# Mutations in an antibody Fv directed at translation initiation factor IF-1

A phenylalanine on a strand of translation initiation factor IF-1 marks the site, a hydrophobic patch bordered by acidic residues and loops.

Target sequence: MTKEEVLEFPGIVTELLPNATFRVKLENEHEIIAHTAGRMRKNRIRVLAGDKVLVEMTPYDLTKGRITYRFK

Starting Fv: VH: QVQLQQPGAELVKPGASVKLSCKASGYSLTYFSMNWVKQRPGQGLEWIGNVRQKDGDINYNEKFKNKATLTVDTSSSTAYMQLSSLTSDDSAFYYCVREFLFTFDYWGQGTLVTVSA VL: EIVMTQAAPSVPVTPGESVSISCRSSKSLLRIAGLIELNWFLQRPGQSPQLLIYRASNRFSGVPDRFSGSGSETAFTLRTSRVEAEDVGVYYCMQGYDDQYTFGSGTKLELK

Structure prediction before any mutation:
Amino acid sequence: MTKEEVLEFPGIVTELLPNATFRVKLENEHEIIAHTAGRMRKNRIRVLAGDKVLVEMTPYDLTKGRITYRFK
Amino acid sequence: QVQLQQPGAELVKPGASVKLSCKASGYSLTYFSMNWVKQRPGQGLEWIGNVRQKDGDINYNEKFKNKATLTVDTSSSTAYMQLSSLTSDDSAFYYCVREFLFTFDYWGQGTLVTVSA
Amino acid sequence: EIVMTQAAPSVPVTPGESVSISCRSSKSLLRIAGLIELNWFLQRPGQSPQLLIYRASNRFSGVPDRFSGSGSETAFTLRTSRVEAEDVGVYYCMQGYDDQYTFGSGTKLELK
């Protein structure tokens, strides 16, 4: 596995948090704190509790991520 | 809930090929690597390889690179492993296994492949 | 290739005893971020393996709290307190550090 590997998983936003961050629940009750990707903010895509999202993570911190997509 | 369904057994002749199936339910195959593991009866576990559909990433254990071919059909939620040029050394249980965050969290029940003349 | 070694092929136990099972890796399983990529599985007779412990010390959902894992870099221990009949089976360690996953040879827990 390379240092540059990006992990990508679907999840559900469970909570909106201060400073434009979000609690997202993945499989096996795994939770992360995520922020939206710059391209989502540029495209004015709003994220709410209950939304299904795609998150990017790195192998070296499995508690943090970046929301890159909102499913319909 | 996550389930991986495999047929219980396959009886095949030496020299033939077999295509093993693993039907996934309760999650999307697209984002999670599906792994395959070999276990000869009464023996230990050997990792064969995995596939992640999202990016087409396929990895093989070198021992199995010329034996196994891994594919995924997301429209049917089914992963496949084809084993070629079968010999008695290929007689074993074969498990499909979901990978999440570098762990093997859900296992199929296994398919017993018996290679017999 | 990362070689996983379980030196004891079997461990006889009496119900109610505490037991430890060891696993060693040929290379450090410690990632830069401090995560240890060592997993433990139990295979009961006639069943497929099931995940017990991930990342050295984290208990998978539904696993009784009498199971615990510990270890560092290359040396790892699975402990189960007050062994029960359902704990009989073969325990495997596995490294999740690189893209060439490897298992230990297994340690069979047997009732005396």

All structures are computed, and the effect of each mutation is inferred from those predictions rather than measured. Numbering is sequential along each chain. Binder residues are marked VH or VL, and all others, including that phenylalanine, Phe9, belong to IF-1. Each candidate is made from and compared with the working design, the best so far.

1. The first candidate changes VH Arg98 to Glu and VH Tyr106 to Asn in CDR-H3. The arginine forms a salt bridge with Glu27, while the tyrosine grazes Asn28. The pair is predicted to weaken binding greatly and is discarded. No reliable pose emerges, plausibly because an attraction to Glu27 becomes a repulsion.

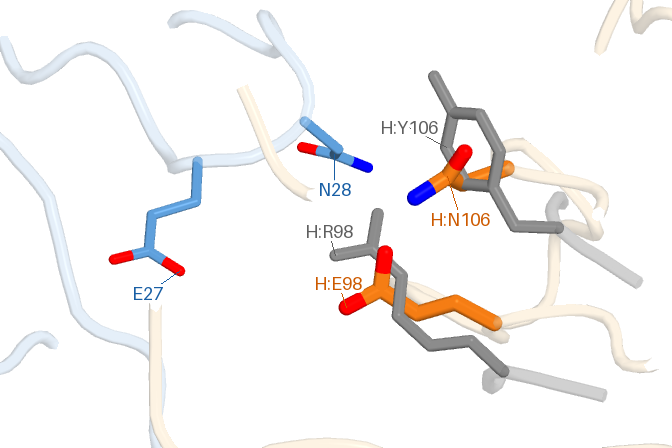
VH Arg98 to Glu and VH Tyr106 to Asn beside Glu27 and Asn28, with old side chains gray, new ones orange and target residues blue. The close-ups each come from a single predicted structure, whose polar contacts are dashed; some don't hold up in repeat predictions, and the text doesn't count them.

2. VH Phe100 to Tyr alters a CDR-H3 ring lying against Phe9, Leu26, Glu27 and His30, and VL Arg55 to Lys shortens a CDR-L2 side chain touching Leu62. The candidate is a far poorer predicted binder and is dropped. Its placement is uncertain, but burying a hydroxyl or losing arginine's reach could be costly.

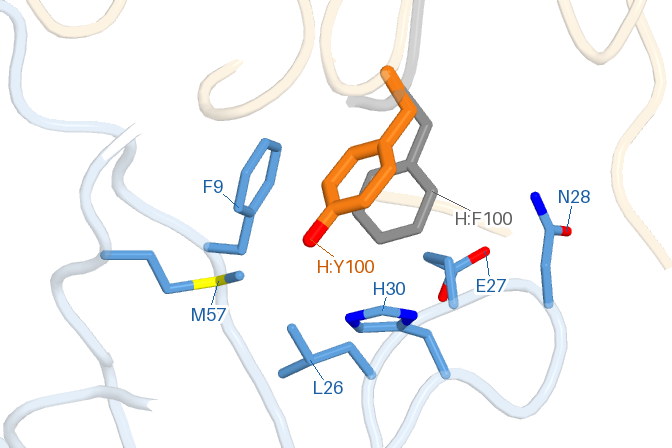
VH Phe100 to Tyr, overlaid on the earlier pose near Phe9, Leu26, Glu27 and His30.

3. CDR-L1 receives VL Arg31 to Val and VL Ala33 to Leu, where the arginine brushes Pro59 and the alanine rests on Tyr60. This candidate underperforms badly in silico and is set aside. It has no dependable pose; leucine may be too bulky so near the target loop.

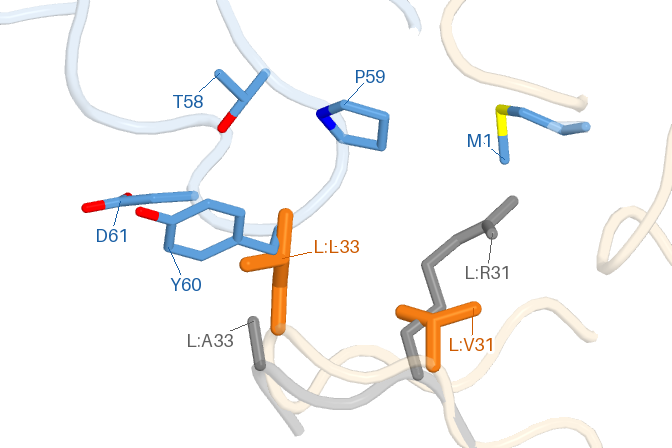
VL Ala33 to Leu and VL Arg31 to Val, overlaid on the earlier pose near Pro59, Tyr60 and Asp61.

4. VH Phe102 to Trp enlarges the CDR-H3 residue covering Leu7 and Pro59, and VL Arg31 to Phe replaces a marginal Pro59 contact. The result is expected to be a much weaker binder and is not kept. The Fv cannot be placed confidently, perhaps because two bulky rings crowd Pro59.

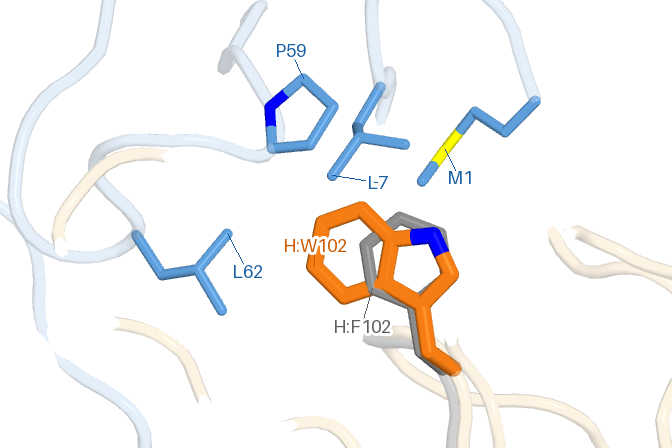
VH Phe102 to Trp, overlaid on the earlier pose near Leu7 and Pro59.

5. VH Phe102 to Met removes the ring over Leu7 and Pro59, alongside VH Arg52 to His and VL Ile32 to Gln at positions lacking consistent target contacts. Predicted binding weakens sharply, so the working design stands. With no trustworthy pose, one possibility is that flexible methionine substitutes poorly for a flat ring.

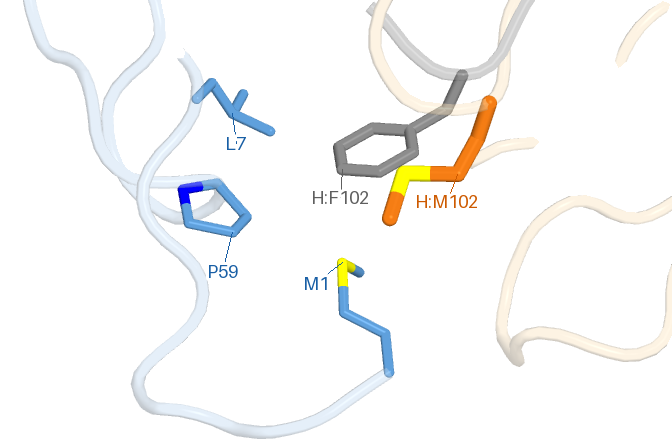
VH Phe102 to Met, overlaid on the earlier pose near Leu7 and Pro59.

6. VL Ala33 to Ile and VL Arg55 to Glu change residues touching Tyr60 and Leu62, respectively. The candidate underperforms by a wide margin in silico and is dropped. Its pose is unresolved, though branched isoleucine may crowd the loop, and glutamate may be unwelcome near Asp61.

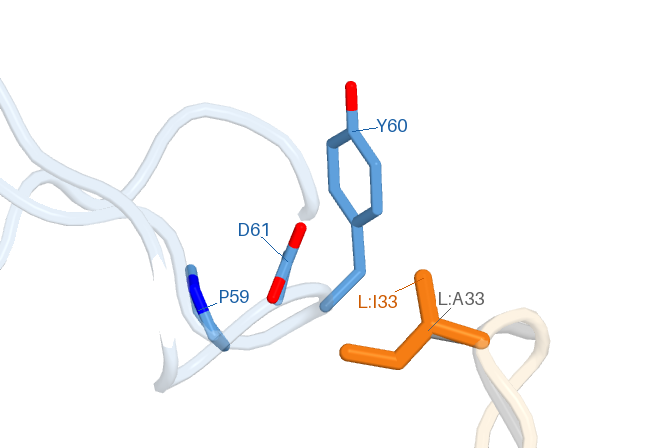
VL Ala33 to Ile, overlaid on the earlier pose near Tyr60 and Asp61.

7. VH Tyr31 to Phe removes a hydroxyl from the CDR-H1 ring on Pro10 and Leu54, while VL Leu35 to His changes a CDR-L1 contact with Leu62. The pair is predicted to strengthen binding, and this becomes the working design. The phenylalanine keeps both contacts. The histidine meets Asp61 and Leu62 and hydrogen-bonds to the Leu62 backbone, while VL Arg31 settles against Pro59 and VL Ala33 against Asp61. A closer fit to this loop may explain the gain, although neither mutation is tested alone.

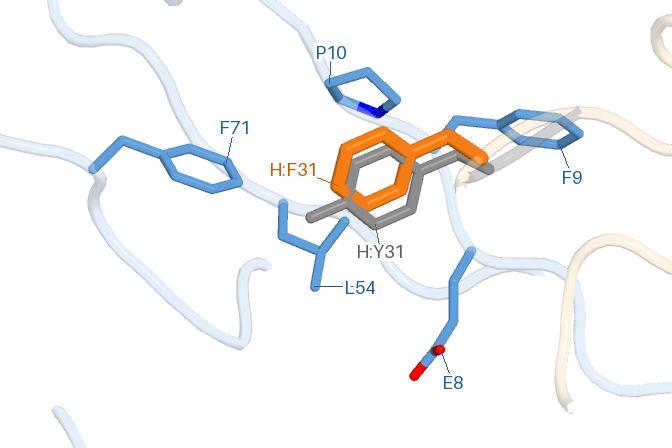
VH Tyr31 to Phe beside Phe9, Pro10 and Leu54.

8. VH Arg52 to Lys alters a CDR-H2 residue now salt-bridged to Glu5, and VL Phe60 to Tyr alters the CDR-L2 ring against Asn28. This is a poorer predicted binder and is not retained. Both interactions persist, so the contacts do not explain the decline.

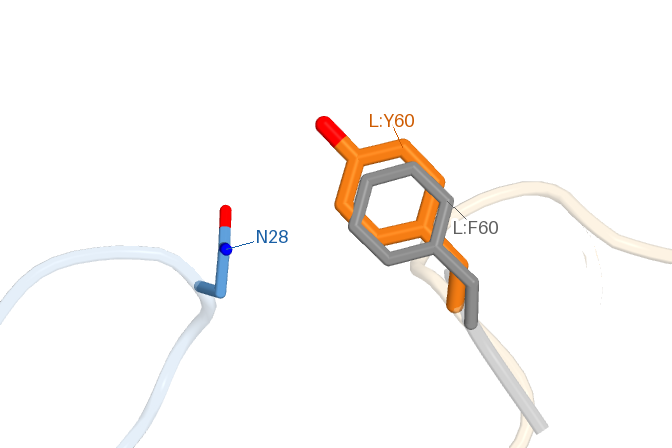
VL Phe60 to Tyr beside Asn28.

9. VH Phe100 to Leu replaces the ring touching Phe9, Leu26, Glu27, Asn28 and His30, and VL His35 to Phe replaces the ring at Asp61 and Leu62. A far weaker binder is expected, and both are discarded. No pose is reliable, but leucine offers less packing surface, and phenylalanine cannot reproduce histidine's hydrogen bond.

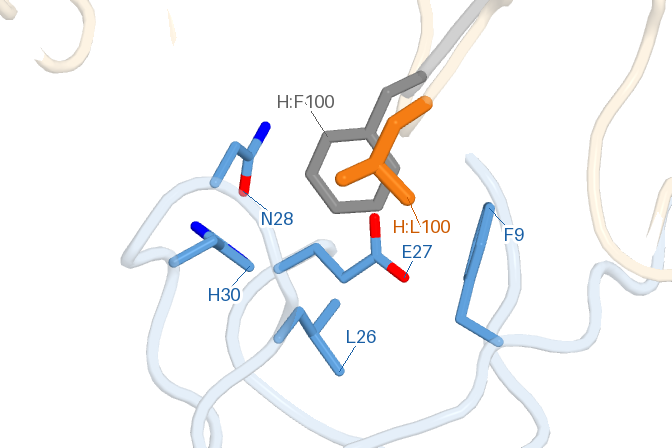
VH Phe100 to Leu beside Phe9, Leu26, Glu27 and His30.

10. VH Lys54 to Arg changes a CDR-H2 residue that skims Val6, and VL Arg55 to Val shortens the side chain on Leu62. The candidate underperforms heavily in silico and is rejected. The new arginine forms a salt bridge with Glu8, but valine scarcely reaches Leu62, and VL Arg31 loses its packing against Pro59. The lost packing may outweigh the added charge pair.

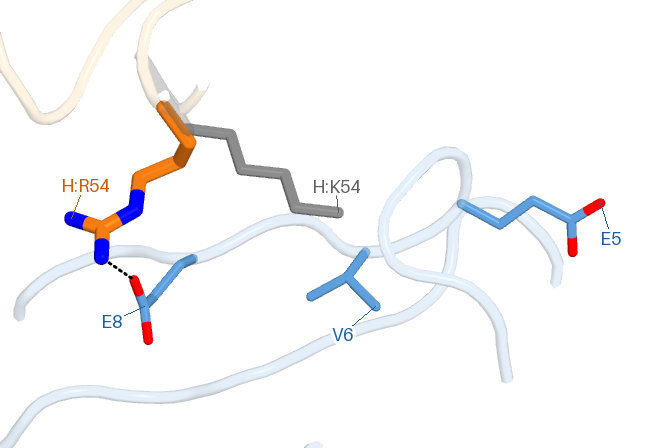
VH Lys54 to Arg beside Glu5, Val6 and Glu8.

11. VH Phe32 to Gln replaces a CDR-H1 ring spanning Phe9, Pro10 and Glu27, and VH Asp105 to Thr replaces a CDR-H3 hydrogen-bond partner of Asn28. Together they are predicted to weaken binding substantially, and neither is kept. Glutamine touches Phe9 and hydrogen-bonds to Glu27, which threonine only grazes. Losing the Pro10 packing and the Asn28 bond probably costs more than the new bond returns.

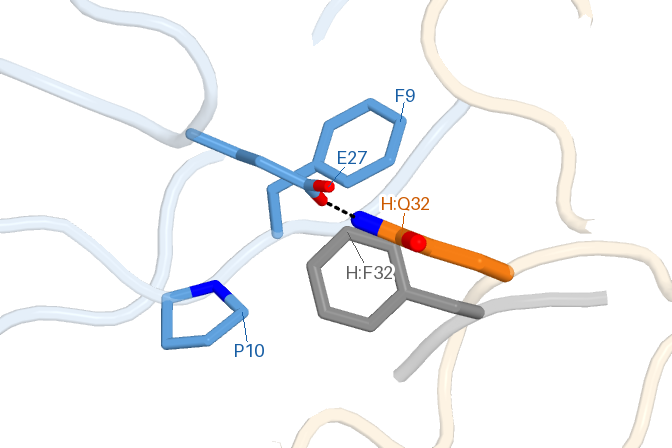
VH Phe32 to Gln beside Phe9, Pro10 and Glu27.

12. This candidate combines VH Phe31 to Ser, VL Ala33 to Asp and VL His35 to Tyr. The phenylalanine covers Pro10 and Leu54, while the alanine and histidine touch Asp61 and hydrogen-bond to the backbones of Tyr60 and Leu62, respectively. It is a much poorer predicted binder and is dropped. Its placement is uncertain; lost hydrophobic surface, repulsion from Asp61 and an oversized tyrosine could each contribute.

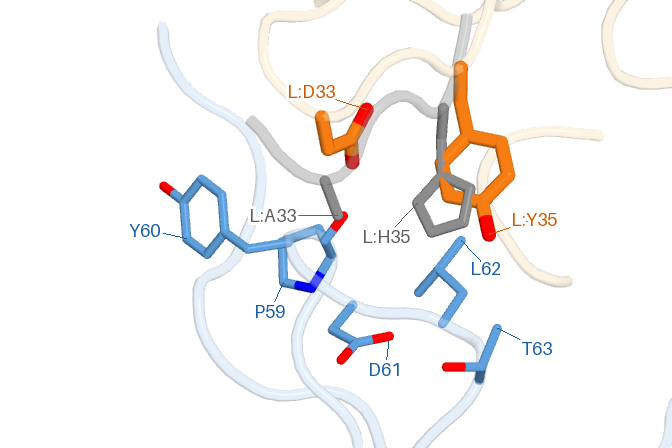
VL His35 to Tyr and VL Ala33 to Asp beside Tyr60, Asp61 and Leu62.

13. VH Leu101 to Lys puts a charge where CDR-H3 meets Phe9, His30, Met57 and Leu62. It comes with VH Phe31 to Leu, at Pro10 and Leu54, and VL Ile32 to Met, at a position now touching Tyr60. Predicted binding is far weaker, leaving the working design unchanged. No convincing pose results, and burying lysine among mostly nonpolar residues is a likely penalty.

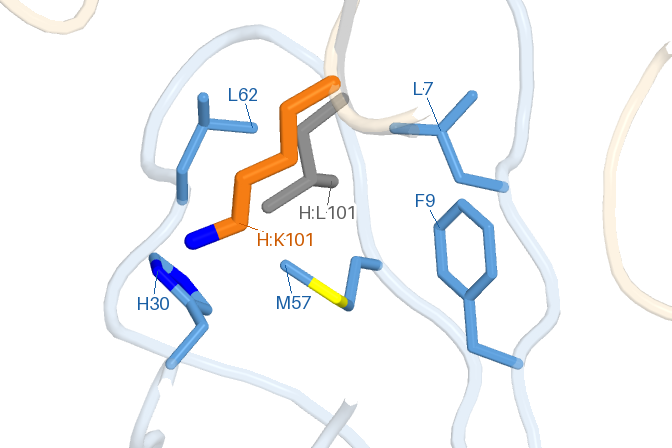
VH Leu101 to Lys, overlaid on the earlier pose near Phe9, His30, Met57 and Leu62.

14. VL Arg31 to Trp and VL His35 to Trp replace the residues lining Pro59, Asp61 and Leu62. The candidate underperforms severely in silico and is discarded. Its pose is unresolved, but two indoles may be too large to fit along this loop and preserve the Leu62 hydrogen bond.

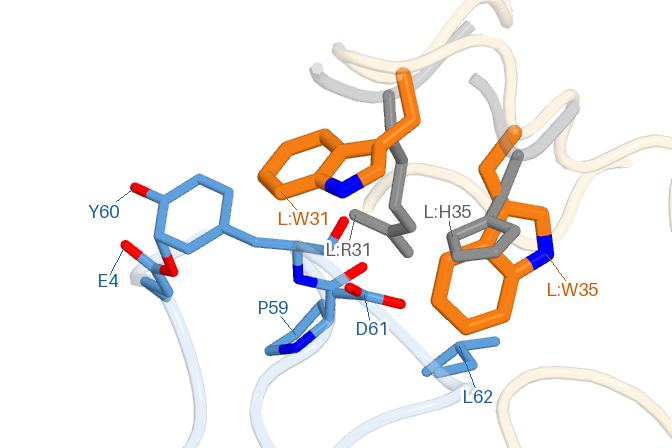
VL His35 to Trp and VL Arg31 to Trp, overlaid on the earlier pose near Pro59, Asp61 and Leu62.

15. VH Phe32 to Tyr adds a hydroxyl to the ring on Phe9, Pro10 and Glu27, and VH Phe102 to Tyr does likewise at Leu7 and Pro59. VL Asp99 to Thr changes a CDR-L3 residue with no persistent contact. This candidate outperforms the working design in silico and replaces it. Both tyrosines keep the earlier packing, and the threonine gains no stable partner, so the contacts leave the improvement unexplained.

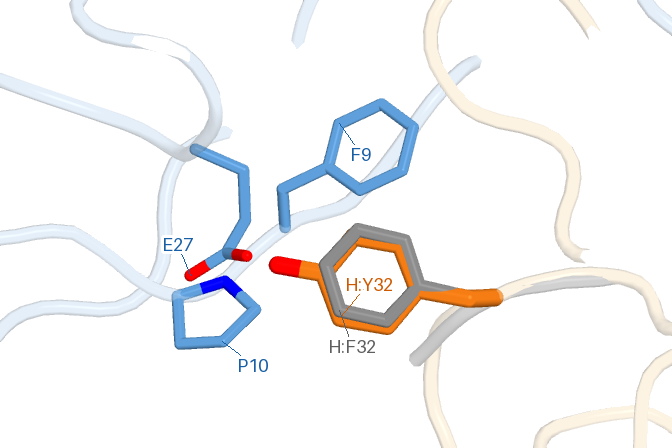
VH Phe32 to Tyr beside Phe9, Pro10 and Glu27.

16. VH Lys54 to Leu replaces a residue now salt-bridged to Glu8, and VH Leu101 to Phe enlarges the side chain among Phe9, His30, Met57 and Leu62. The candidate is expected to be a much weaker binder and is dropped. It cannot be positioned reliably, possibly because a charge pair is lost and the ring overfills leucine's space.

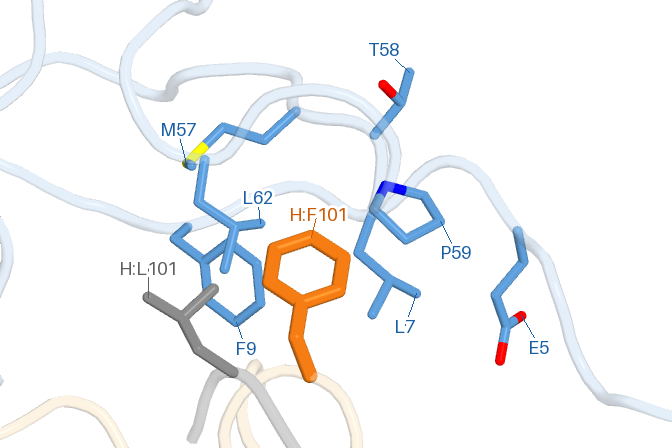
VH Leu101 to Phe beside Leu7, Phe9, Met57 and Leu62.

17. VH Lys54 to His changes the partner of Glu8, and VL Ala33 to Lys lengthens a residue that touches Asp61 and shares a backbone hydrogen bond with Tyr60. The pair is predicted to weaken binding greatly and is not adopted. Histidine contacts Val6 and Glu8, trading the salt bridge for a hydrogen bond, while lysine lies against Tyr60 and Asp61 without the backbone bond. VH Phe31 gains Phe71, but VH Leu101 loses Leu62, suggesting an unfavorable shift across the site.

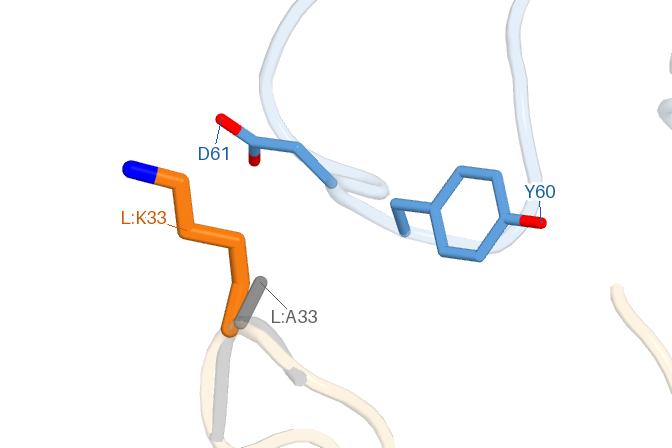
VL Ala33 to Lys beside Tyr60 and Asp61.

Candidate 15 is the best overall, a far better predicted binder than the starting Fv, with an interface modelled at moderate confidence. It carries VH Tyr31 to Phe, VH Phe32 to Tyr, VH Phe102 to Tyr, VL Leu35 to His and VL Asp99 to Thr.

Final Fv: VH: QVQLQQPGAELVKPGASVKLSCKASGYSLTFYSMNWVKQRPGQGLEWIGNVRQKDGDINYNEKFKNKATLTVDTSSSTAYMQLSSLTSDDSAFYYCVREFLYTFDYWGQGTLVTVSA VL: EIVMTQAAPSVPVTPGESVSISCRSSKSLLRIAGHIELNWFLQRPGQSPQLLIYRASNRFSGVPDRFSGSGSETAFTLRTSRVEAEDVGVYYCMQGYDTQYTFGSGTKLELK

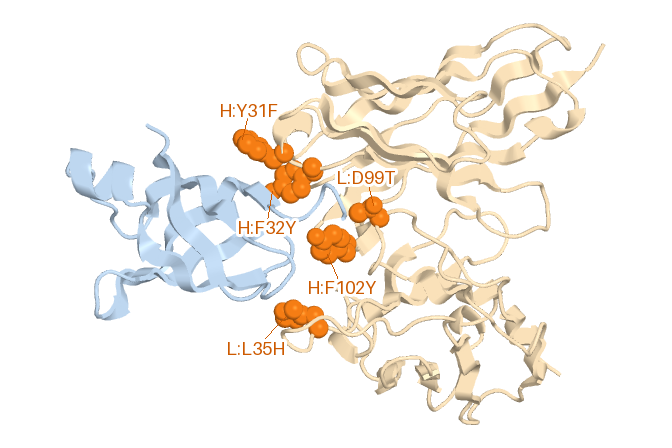
The final complex, with IF-1 pale blue, the Fv pale orange and side chains differing from the start as orange spheres.

Because every candidate combines mutations, preferences at single positions remain inferences. The predictions favor aromatic cover around Phe9, with phenylalanine at VH 100 and phenylalanine or tyrosine at VH 31, 32 and 102, together with leucine at VH 101. At the rim, they favor VH Arg98 paired with Glu27, VH Lys54 with Glu8 and VH Asp105 with Asn28. The loop from Pro59 to Leu62 appears best matched by small VL Ala33, hydrogen-bonding VL His35 and the long side chains of VL Arg31 and VL Arg55. The predictions argue against removing the central rings, burying a charge among them, placing acids opposite Glu27 or Asp61, and adding bulk at VL 33 or larger rings at VL 35.